Side-chain swaps in a nanobody against a non-specific lipid-transfer protein

The target is a non-specific lipid-transfer protein from rosids: MGRSGKAKVGLMMLLLTVSMLLPRHRVGAAITCEQVTYLLIPCISYGVFGGTVAPSCCTGIKTLDAAAKTTEDRRKKCNCIKEGAAKIPGLNYDRVNEIPAKCGTTCPYKVTPDVDCSKVN

The starting nanobody, numbered sequentially along its chain, is: QVQLVESGGGLVQPGGSLRLSCAASGRRSAISNIQIMAWFRQAPGQGLEAVATIIVRTGDAYYADSVKGRFTISRDNSKNTLYLQMNSLRAEDTAVYYCAALVNNGRLETYWGQGTLVTVSS

The two are predicted to dock like this:
């Protein structure tokens, strides 16, 4: 019953083939608009009312920035934010664009209704 | 899909108080994915104004400057009901008040109630 014999060879070959079959390429599933929205929900109140940026908003931005590792991830993030912002009643885009600095981060683009996310690196 | 029904509007004198309610119902998965609930209002001849929001996950509440200290938003999680306690009411608070819910179930969607009229006389 040990790892010797034909059964252990079969298990080892299965483990090797599973490892070789695991995708090494990035799929857009690593960043989804549901995840982007979930992490940035706490930011919406500042965008609507101003005042103080919630600490959870800043945490969400930093978490999302760390998760967006490729150009494709950062473009997906941009599109999710563009689409989500358009659905929030009363959102002030000038306030939205203040948030990165207030959280001690930077964003290389402005969030606007017509931002071109294909130009994001 | 979420349905929002407001109640509690009416006529009140300046300086009075009123409590609005908004009952949320619908598909269980949509109800559990409500992220933010909010009150908006529209006075005659005016645009839509955000009054207050509450983040469902944390209970954190935010207010328009015009209502801070007078209005309190709260939510009863067990009843899926949003409240707006309105104290020290003024004539300029006269408006139709709308409940809104922001739902995230793969796609961000906003649901609206039909509104409830608040009239602060004189």
């Amino acid at each position: 019953m040990g790892r010797s014999g034909k059964a252990k060879v079969g298990l080892m070959m299965l483990l090797l083939t599973v490892s070789m079959l695991l995708p090494r390429h990035r799929v857009g599933a690593a960043i989804t608009c549901e995840q982007v929205t979930y992490l940035l929900i706490p930011c919406i109140s500042y965008g609507v009312f101003g005042g103080t940026v919630a600490p959870s908003c800043c945490t969400g931005i930093k978490t999302l920035d760390a998760a967006a590792k490729t150009t494709e991830d950062r473009r997906k993030k941009c599109n999710c934010i563009k689409e989500g912002a358009a659905k929030i009643p009363g959102l002030n885009y000038d306030r939205v664009n203040e948030i990165p600095a207030k959280c001690g981060t930077t964003c290389p683009y402005k969030v606007t209704p017509d931002v071109d996310c294909s130009k994001v690196n | 899909q979420v349905q929002l029904v407001e109640s509690g509007g009416g006529l009140v004198q300046p300086g009075g108080s009123l409590r609005l309610s908004c009952a949320a119902s619908g598909r269980r998965s949509a109800i559990s994915n409500i992220q933010i609930m909010a009150w908006f209002r529209q006075a005659p001849g005016q645009g839509l104004e955000a009054v207050a929001t509450i983040i469902v996950r944390t209970g954190d509440a935010y207010y328009a400057d015009s209502v801070k200290g007078r209005f309190t938003i709260s939510r009863d999680n067990s009843k899926n009901t949003l409240y707006l306690q309105m104290n020290s009411l003024r004539a300029e608070d006269t408006a139709v008040y709308y409940c809104a819910a922001l739902v995230n179930n793969g796609r961000l969607e906003t649901y609206w109630g039909q509104g409830t009229l608040v009239t602060v006389s004189s």

All structures and effects on binding described here are computed, not measured.

1. The first mutant combines Thr53Arg, Arg57Met and Tyr62Leu in CDR2. In the parent, here the starting nanobody, Thr53 hydrogen-bonds to target Ser45 and touches Phe49, Tyr62 rests against both, and Arg57 lies against target Tyr38 and bonds to its backbone. The complex is predicted to hold far less tightly than the parent's. No reliable binding geometry emerges, and the loss cannot be assigned to any one swap.

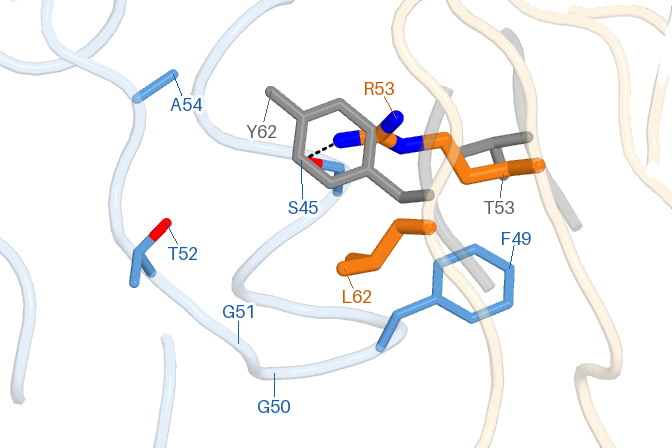
Tyr62Leu and Thr53Arg near target Ser45 and Phe49, with old side chains gray, new ones orange and target residues blue. Throughout, dashed lines are the polar contacts of just the one model drawn; the text goes by what most predictions agree on, which may be fewer bonds.

2. Tyr62Pro alone removes the ring that meets target Ser45 and Phe49. This binder should bind less avidly than the parent. Pro62 only grazes Ser45 and does not reach Phe49. The lost aromatic contact is a likely cause, although proline may also strain the backbone.

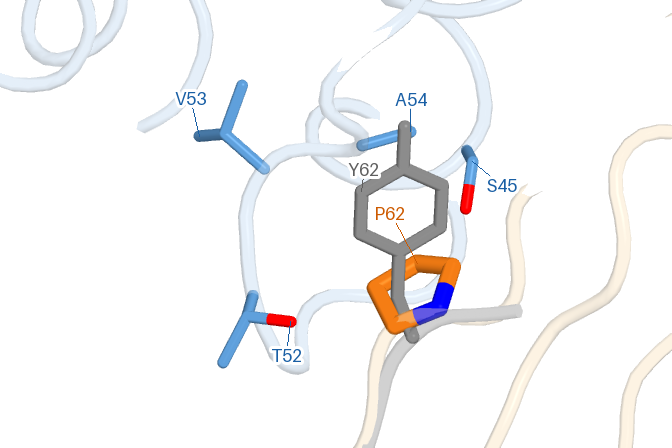
Tyr62Pro near target Ser45 and Ala54, with the old binder laid onto the new pose.

3. Tyr62Val is joined by Asn104Glu and Leu108Gln in CDR3. Tyr62 covers target Ser45 and Phe49, Asn104 meets target Glu34 and Thr37, and Leu108 sits against target Thr37, Gly84 and Ile88 while its backbone bonds to Lys87. The prediction is a large regression from the parent. The binder cannot be placed with confidence. A carboxylate beside Glu34 and an amide in place of a packed leucine are both plausible liabilities, but neither is tested alone.

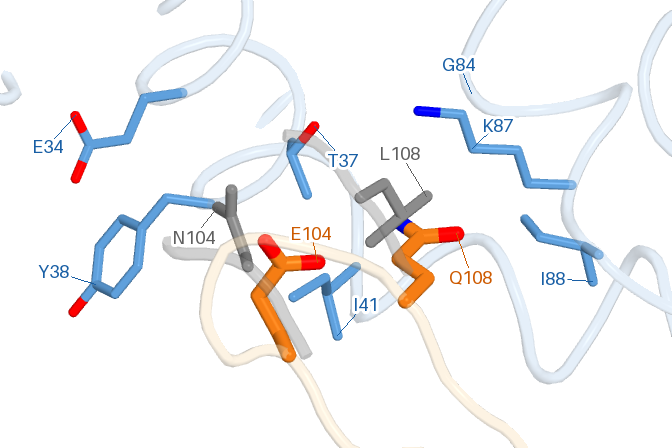
Leu108Gln and Asn104Glu near target Glu34, Thr37, Lys87 and Ile88.

4. Arg28Pro changes a CDR1 residue with no lasting target contact. Engineered into the parent, the swap is predicted to leave binding about the same. Pro28 also stays clear of the target, which probably explains the tolerance. The parent is retained.

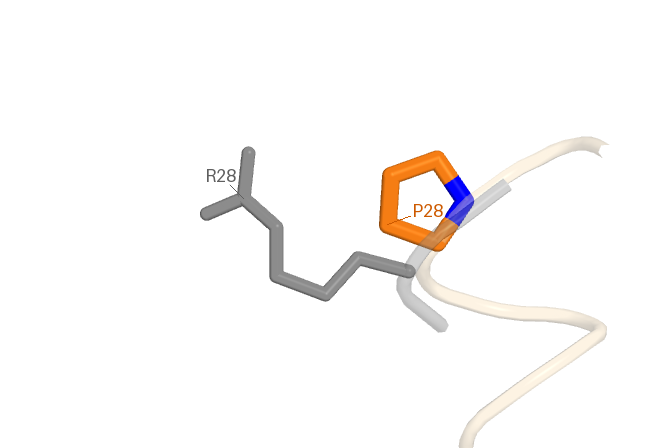
Arg28Pro, with no target residue close enough to be drawn.

5. Asn105Leu replaces a CDR3 amide that has no stable partner on the target. With this swap, the binder is expected to bind more tightly, and it becomes the parent. Leu105 finds no stable partner either, so the contacts do not explain the gain.

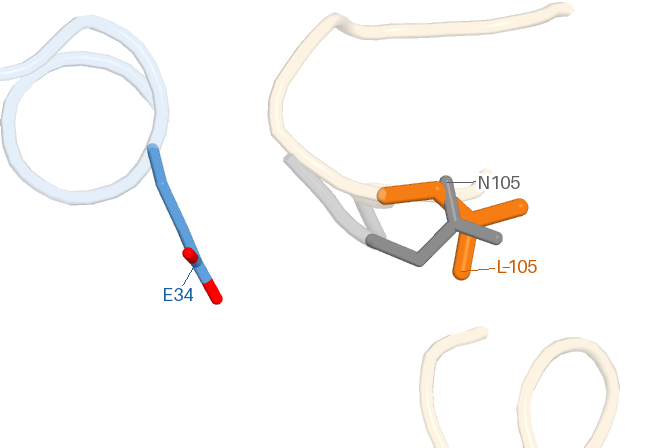
Asn105Leu near target Glu34.

6. Arg57Gln, Tyr62Leu and Leu102Ile come together. Arg57 engages target Tyr38, Tyr62 covers target Ser45 and Phe49, and Leu102 in CDR3 brushes target Ile44, Ile88 and Pro89. Next to the parent, this mutant is predicted to bind far worse. Ile102 settles against Ile88, but Leu62 misses Phe49, Gln57 bonds to the Tyr38 side chain instead of its backbone, and binder Asn104 no longer leans on target Glu34. Several small losses may add up.

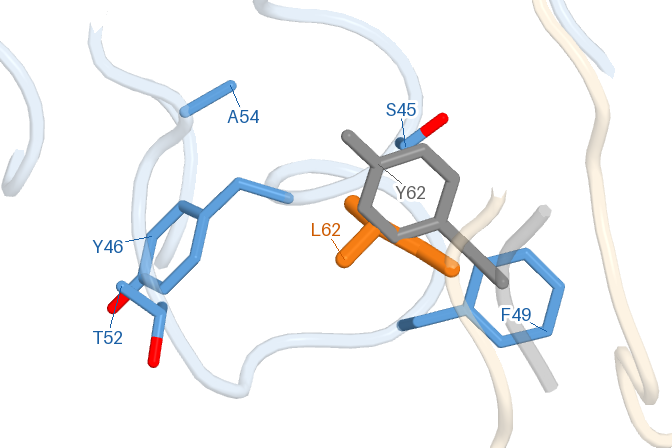
Tyr62Leu near target Ser45 and Phe49.

7. Asn104Leu alters the CDR3 residue that touches target Glu34 and Thr37 and hydrogen-bonds to the Glu34 backbone. The modelled complex holds more tightly than the parent's, and the swap is carried forward. Leu104 gives up the hydrogen bond but keeps both neighbors and reaches target Tyr38, while binder Arg57 gains contact with target Ile41. Wider nonpolar coverage of this helix appears to outweigh the lost bond.

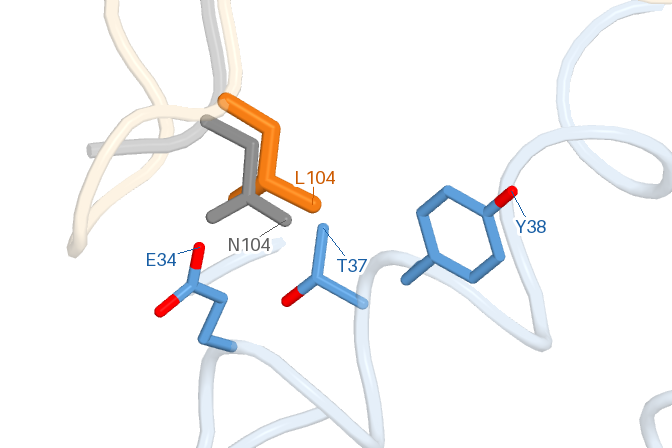
Asn104Leu beside target Glu34, Thr37 and Tyr38.

8. Gln35Glu puts a charge on a CDR1 residue lying against target Ile41. The binder should bind about as avidly as the parent, which stays in place. Glu35 keeps Ile41 and adds target Tyr38. The two side chains are nearly the same shape, and shape may matter more here than charge.

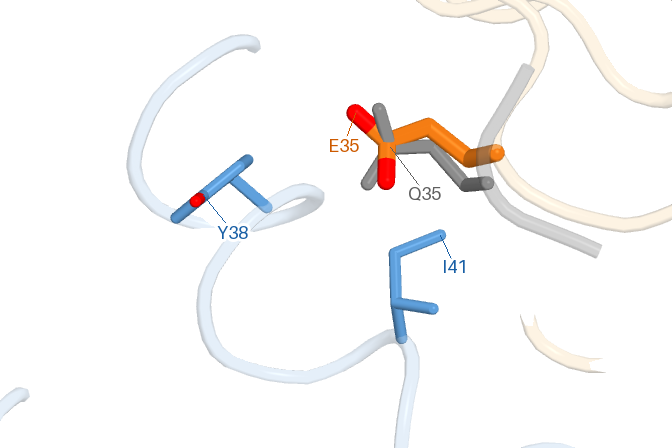
Gln35Glu beside target Tyr38 and Ile41.

9. Ser32Glu, Arg57Ala and the reversion Leu104Asn span all three CDRs. Ser32 has no regular contact, Arg57 engages target Tyr38 and Ile41, and Leu104 covers target Glu34, Thr37 and Tyr38. The computed result is a large step back from the parent. Glu32 and Ala57 make no lasting contact, and Asn104 recovers its bond to the Glu34 backbone but leaves Tyr38. Uncovering Tyr38 from two positions at once is the likeliest cause.

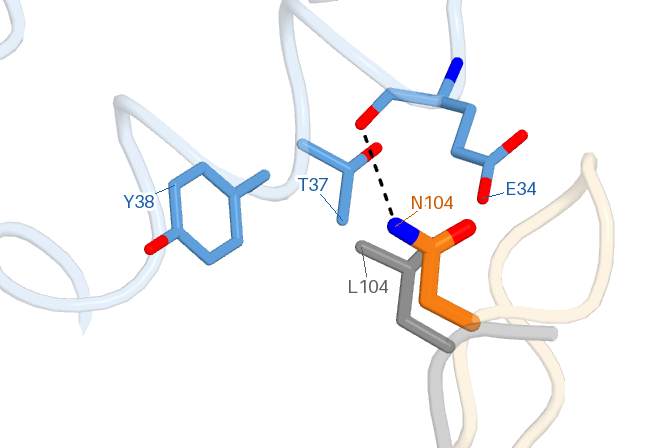
Leu104Asn beside target Glu34, Thr37 and Tyr38.

10. Tyr62Trp accompanies Gly106Leu and Arg107Tyr in CDR3. Tyr62 meets target Ser45 and Phe49, the Gly106 backbone bonds to target Glu34, and Arg107 sits near the like charge of target Lys87. Built into the parent, these swaps greatly loosen predicted binding. Trp62 keeps Phe49 but trades Ser45 for target Gly50 and Gly51, Leu106 loses the Glu34 bond, and Tyr107 only skims Lys87. In the framework, Phe40 shifts from target Pro89 to Phe49, which binder Ala64 no longer touches. The added bulk may disturb the fit more than relieving the repulsion helps it.

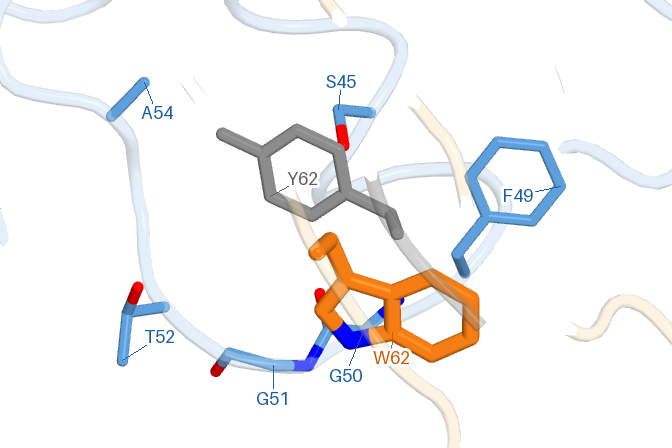
Tyr62Trp near target Ser45, Phe49, Gly50 and Gly51.

11. Thr110His replaces a CDR3 residue that hydrogen-bonds to the backbone of target Lys87 and rests on Pro89. With histidine, the binder is expected to bind less tightly. His110 keeps the bond but loses Pro89, and binder Leu102 gains firmer contact with target Ile88. The fit against the proline ring seems to be what is missed.

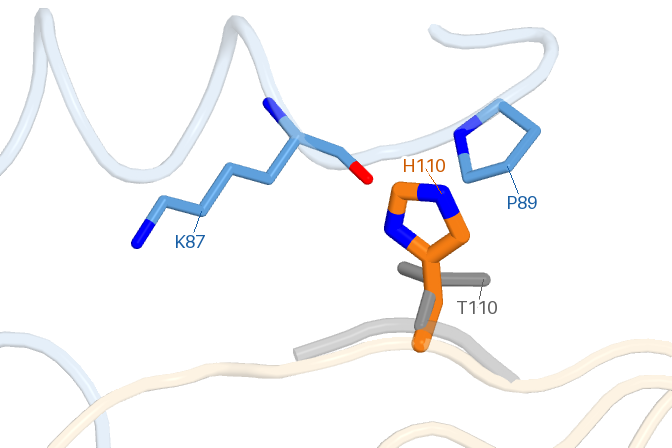
Thr110His beside target Lys87 and Pro89.

12. Gln35Glu returns with Ile55Asn and Thr58Asp in CDR2. Gln35 touches target Ile41, Ile55 touches target Pro42, and Thr58 has no steady partner. Next to the parent, this mutant is predicted to bind better, and all three swaps are carried forward. Glu35 keeps Ile41, Asn55 only grazes Pro42, and Asp58 remains unpaired. Elsewhere in the binder, Arg57 trades Ile41 for a hydrogen bond to the side chain of target Tyr38, Leu102 settles on target Ile88, and Glu109 forms a salt bridge with target Lys87. The benefit may therefore be indirect, and no single swap can take the credit.

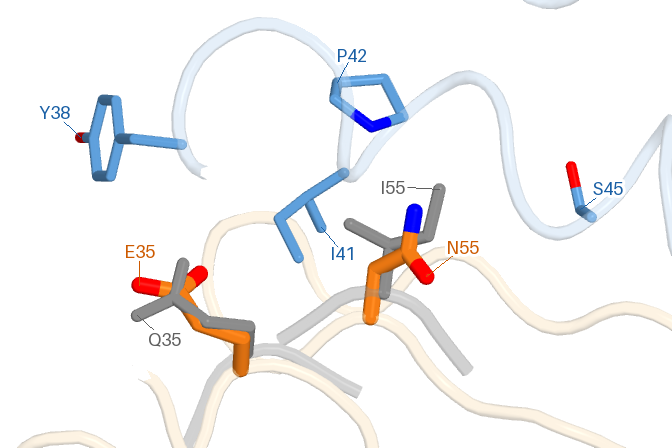
Gln35Glu and Ile55Asn near target Tyr38, Ile41 and Pro42.

13. Thr110Asn again changes the residue that bonds to the backbone of target Lys87 and meets Pro89. The complex is predicted to hold about as tightly as the parent's, and the swap is not kept. Asn110 retains Pro89 without the bond, and binder Leu102 eases off target Ile88. Together with the histidine mutant, this suggests that touching Pro89 matters more than the hydrogen bond.

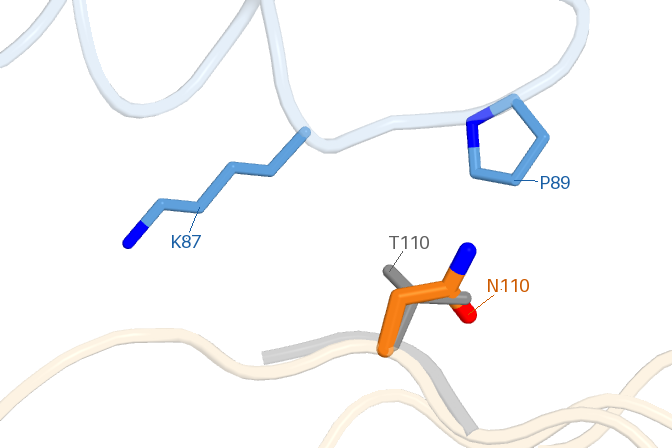
Thr110Asn beside target Lys87 and Pro89.

14. Ile36Leu reshapes a CDR1 side chain lying against target Ile41 and Ile44. The binder should bind roughly as avidly as the parent, which is retained. Leu36 keeps only Ile44. Binder Thr53 gains a hydrogen bond to target Ser45, and binder Tyr62 bonds to the target backbone at Thr52 and Ala54, while CDR3 loses its packing on target Ile88 and its salt bridge to Lys87. Gains and losses apparently cancel.

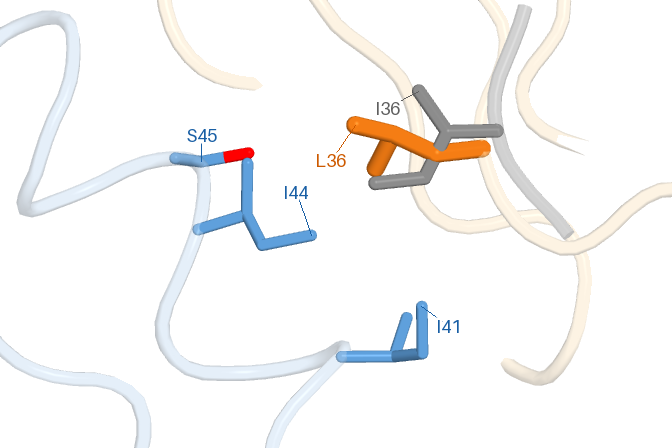
Ile36Leu near target Ile41, Ile44 and Ser45.

15. Gly106Ser adds a small side chain where CDR3 lightly touches target Glu34. The prediction is essentially no change from the parent, so glycine stays. Ser106 brushes target Cys33 and Glu34. Target Lys87 loses both its salt bridge with binder Glu109 and its unfavorable closeness to binder Arg107, changes that may offset each other.

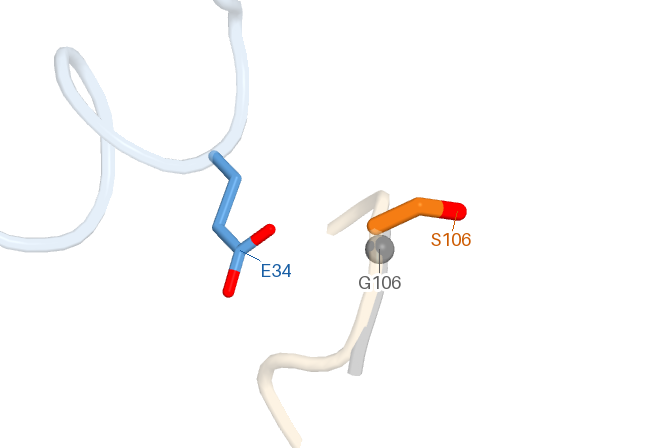
Gly106Ser near target Glu34.

16. The reversions Glu35Gln and Asn55Ile are combined with Arg57Gly. Glu35 meets target Ile41, Asn55 grazes target Pro42, and Arg57 lies along target Tyr38, bonding to its backbone and side chain. Introduced into the parent, the swaps loosen predicted binding. Gln35 keeps Ile41, but Ile55 and Gly57 have no lasting contacts, and binder Leu102 leaves target Ile88. Losing the hold on Tyr38 probably contributes, though the reversions may share the cost.

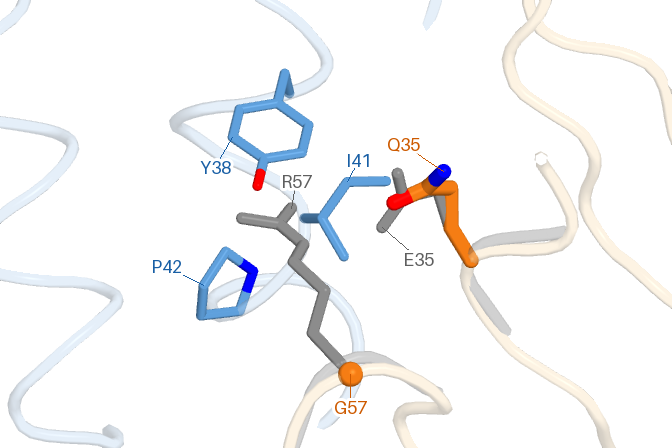
Glu35Gln and Arg57Gly near target Tyr38, Ile41 and Pro42.

17. Leu104Ile moves the branch point of the side chain covering target Glu34, Thr37 and Tyr38. With isoleucine, the binder is expected to bind about as tightly, and the parent stands. Ile104 keeps those contacts and adds target Ile41, while binder Gly106 forms a backbone-to-backbone bond with Glu34. Either aliphatic isomer seems to cover this patch adequately.

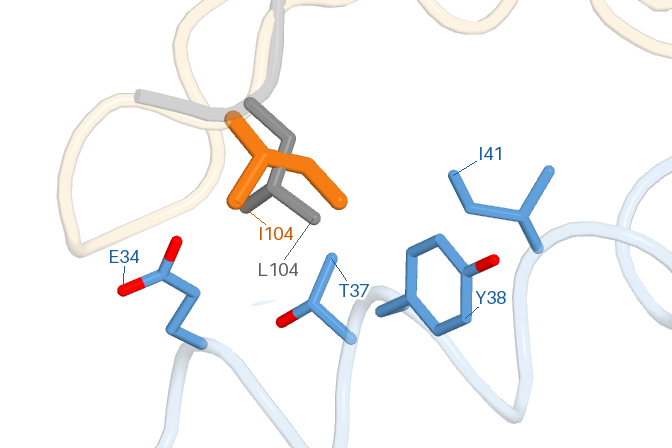
Leu104Ile beside target Glu34, Thr37, Tyr38 and Ile41.

18. Tyr62Arg, Leu102Asp and Leu104Phe are made together. Tyr62 rests on target Ser45 and Phe49, Leu102 on target Ile88, and Leu104 on target Glu34, Thr37 and Tyr38. Next to the parent, this mutant is predicted to bind far worse. Arg62 and Phe104 keep the old contacts and add others, but Asp102 loses Ile88. Binder Leu108 parts from target Lys87, and binder Arg57 loses its bond to the Tyr38 backbone. A charge facing nonpolar Ile88 is a plausible cause, although it is not isolated.

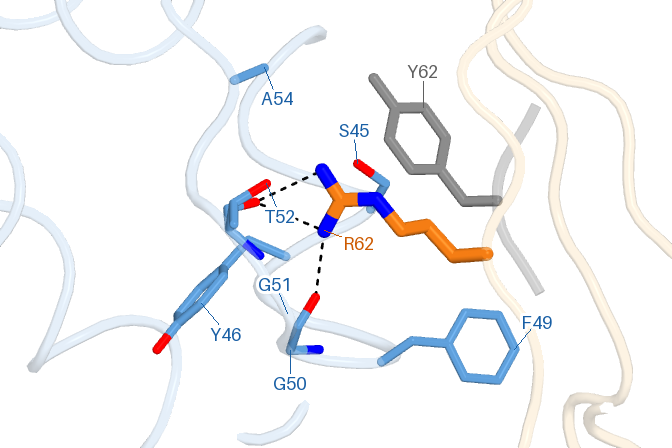
Tyr62Arg near target Ser45, Phe49, Gly50 and Thr52.

The best design overall is mutant 12, which carries Gln35Glu, Ile55Asn, Thr58Asp, Asn104Leu and Asn105Leu. Its interface is modelled with confidence, and it is predicted to bind far better than the starting nanobody. Its sequence is: QVQLVESGGGLVQPGGSLRLSCAASGRRSAISNIEIMAWFRQAPGQGLEAVATINVRDGDAYYADSVKGRFTISRDNSKNTLYLQMNSLRAEDTAVYYCAALVLLGRLETYWGQGTLVTVSS

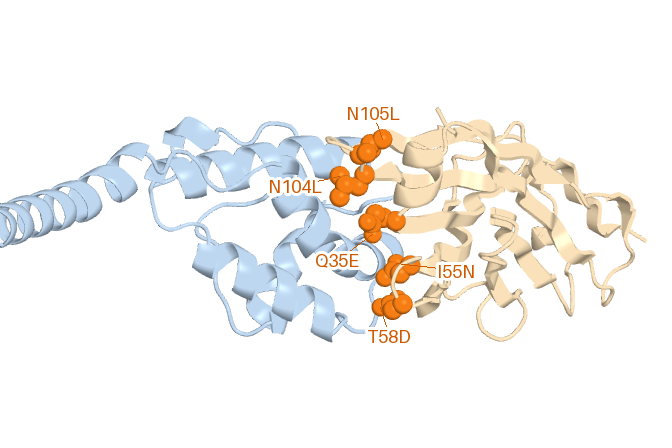
The whole final complex, with the target pale blue, the binder pale orange and side chains that differ from the start as orange spheres.

The predictions favor a binder that covers the target's exposed nonpolar side chains. Along the helical surface from target Glu34 to Ile44, they favor leucine or isoleucine at binder positions 104 and 36, glutamate or glutamine at 35, and arginine at 57 to hold target Tyr38. Target Phe49 is best served by binder Tyr62, supported by Ala50, Thr53 and Ala64. Target Lys87 to Pro89 suits leucines at binder positions 102 and 108, with a compact threonine or asparagine at 110 joining framework Phe40 and Trp112 against the proline.

The predictions also favor binder Leu105 and the combination of Glu35, Asn55 and Asp58, for reasons their own contacts do not reveal. They disfavor proline at binder position 62 and histidine at 110. On the weaker evidence of combined swaps, they also argue against removing Arg57, putting polar or charged groups at 102 and 108, and adding much bulk at 106.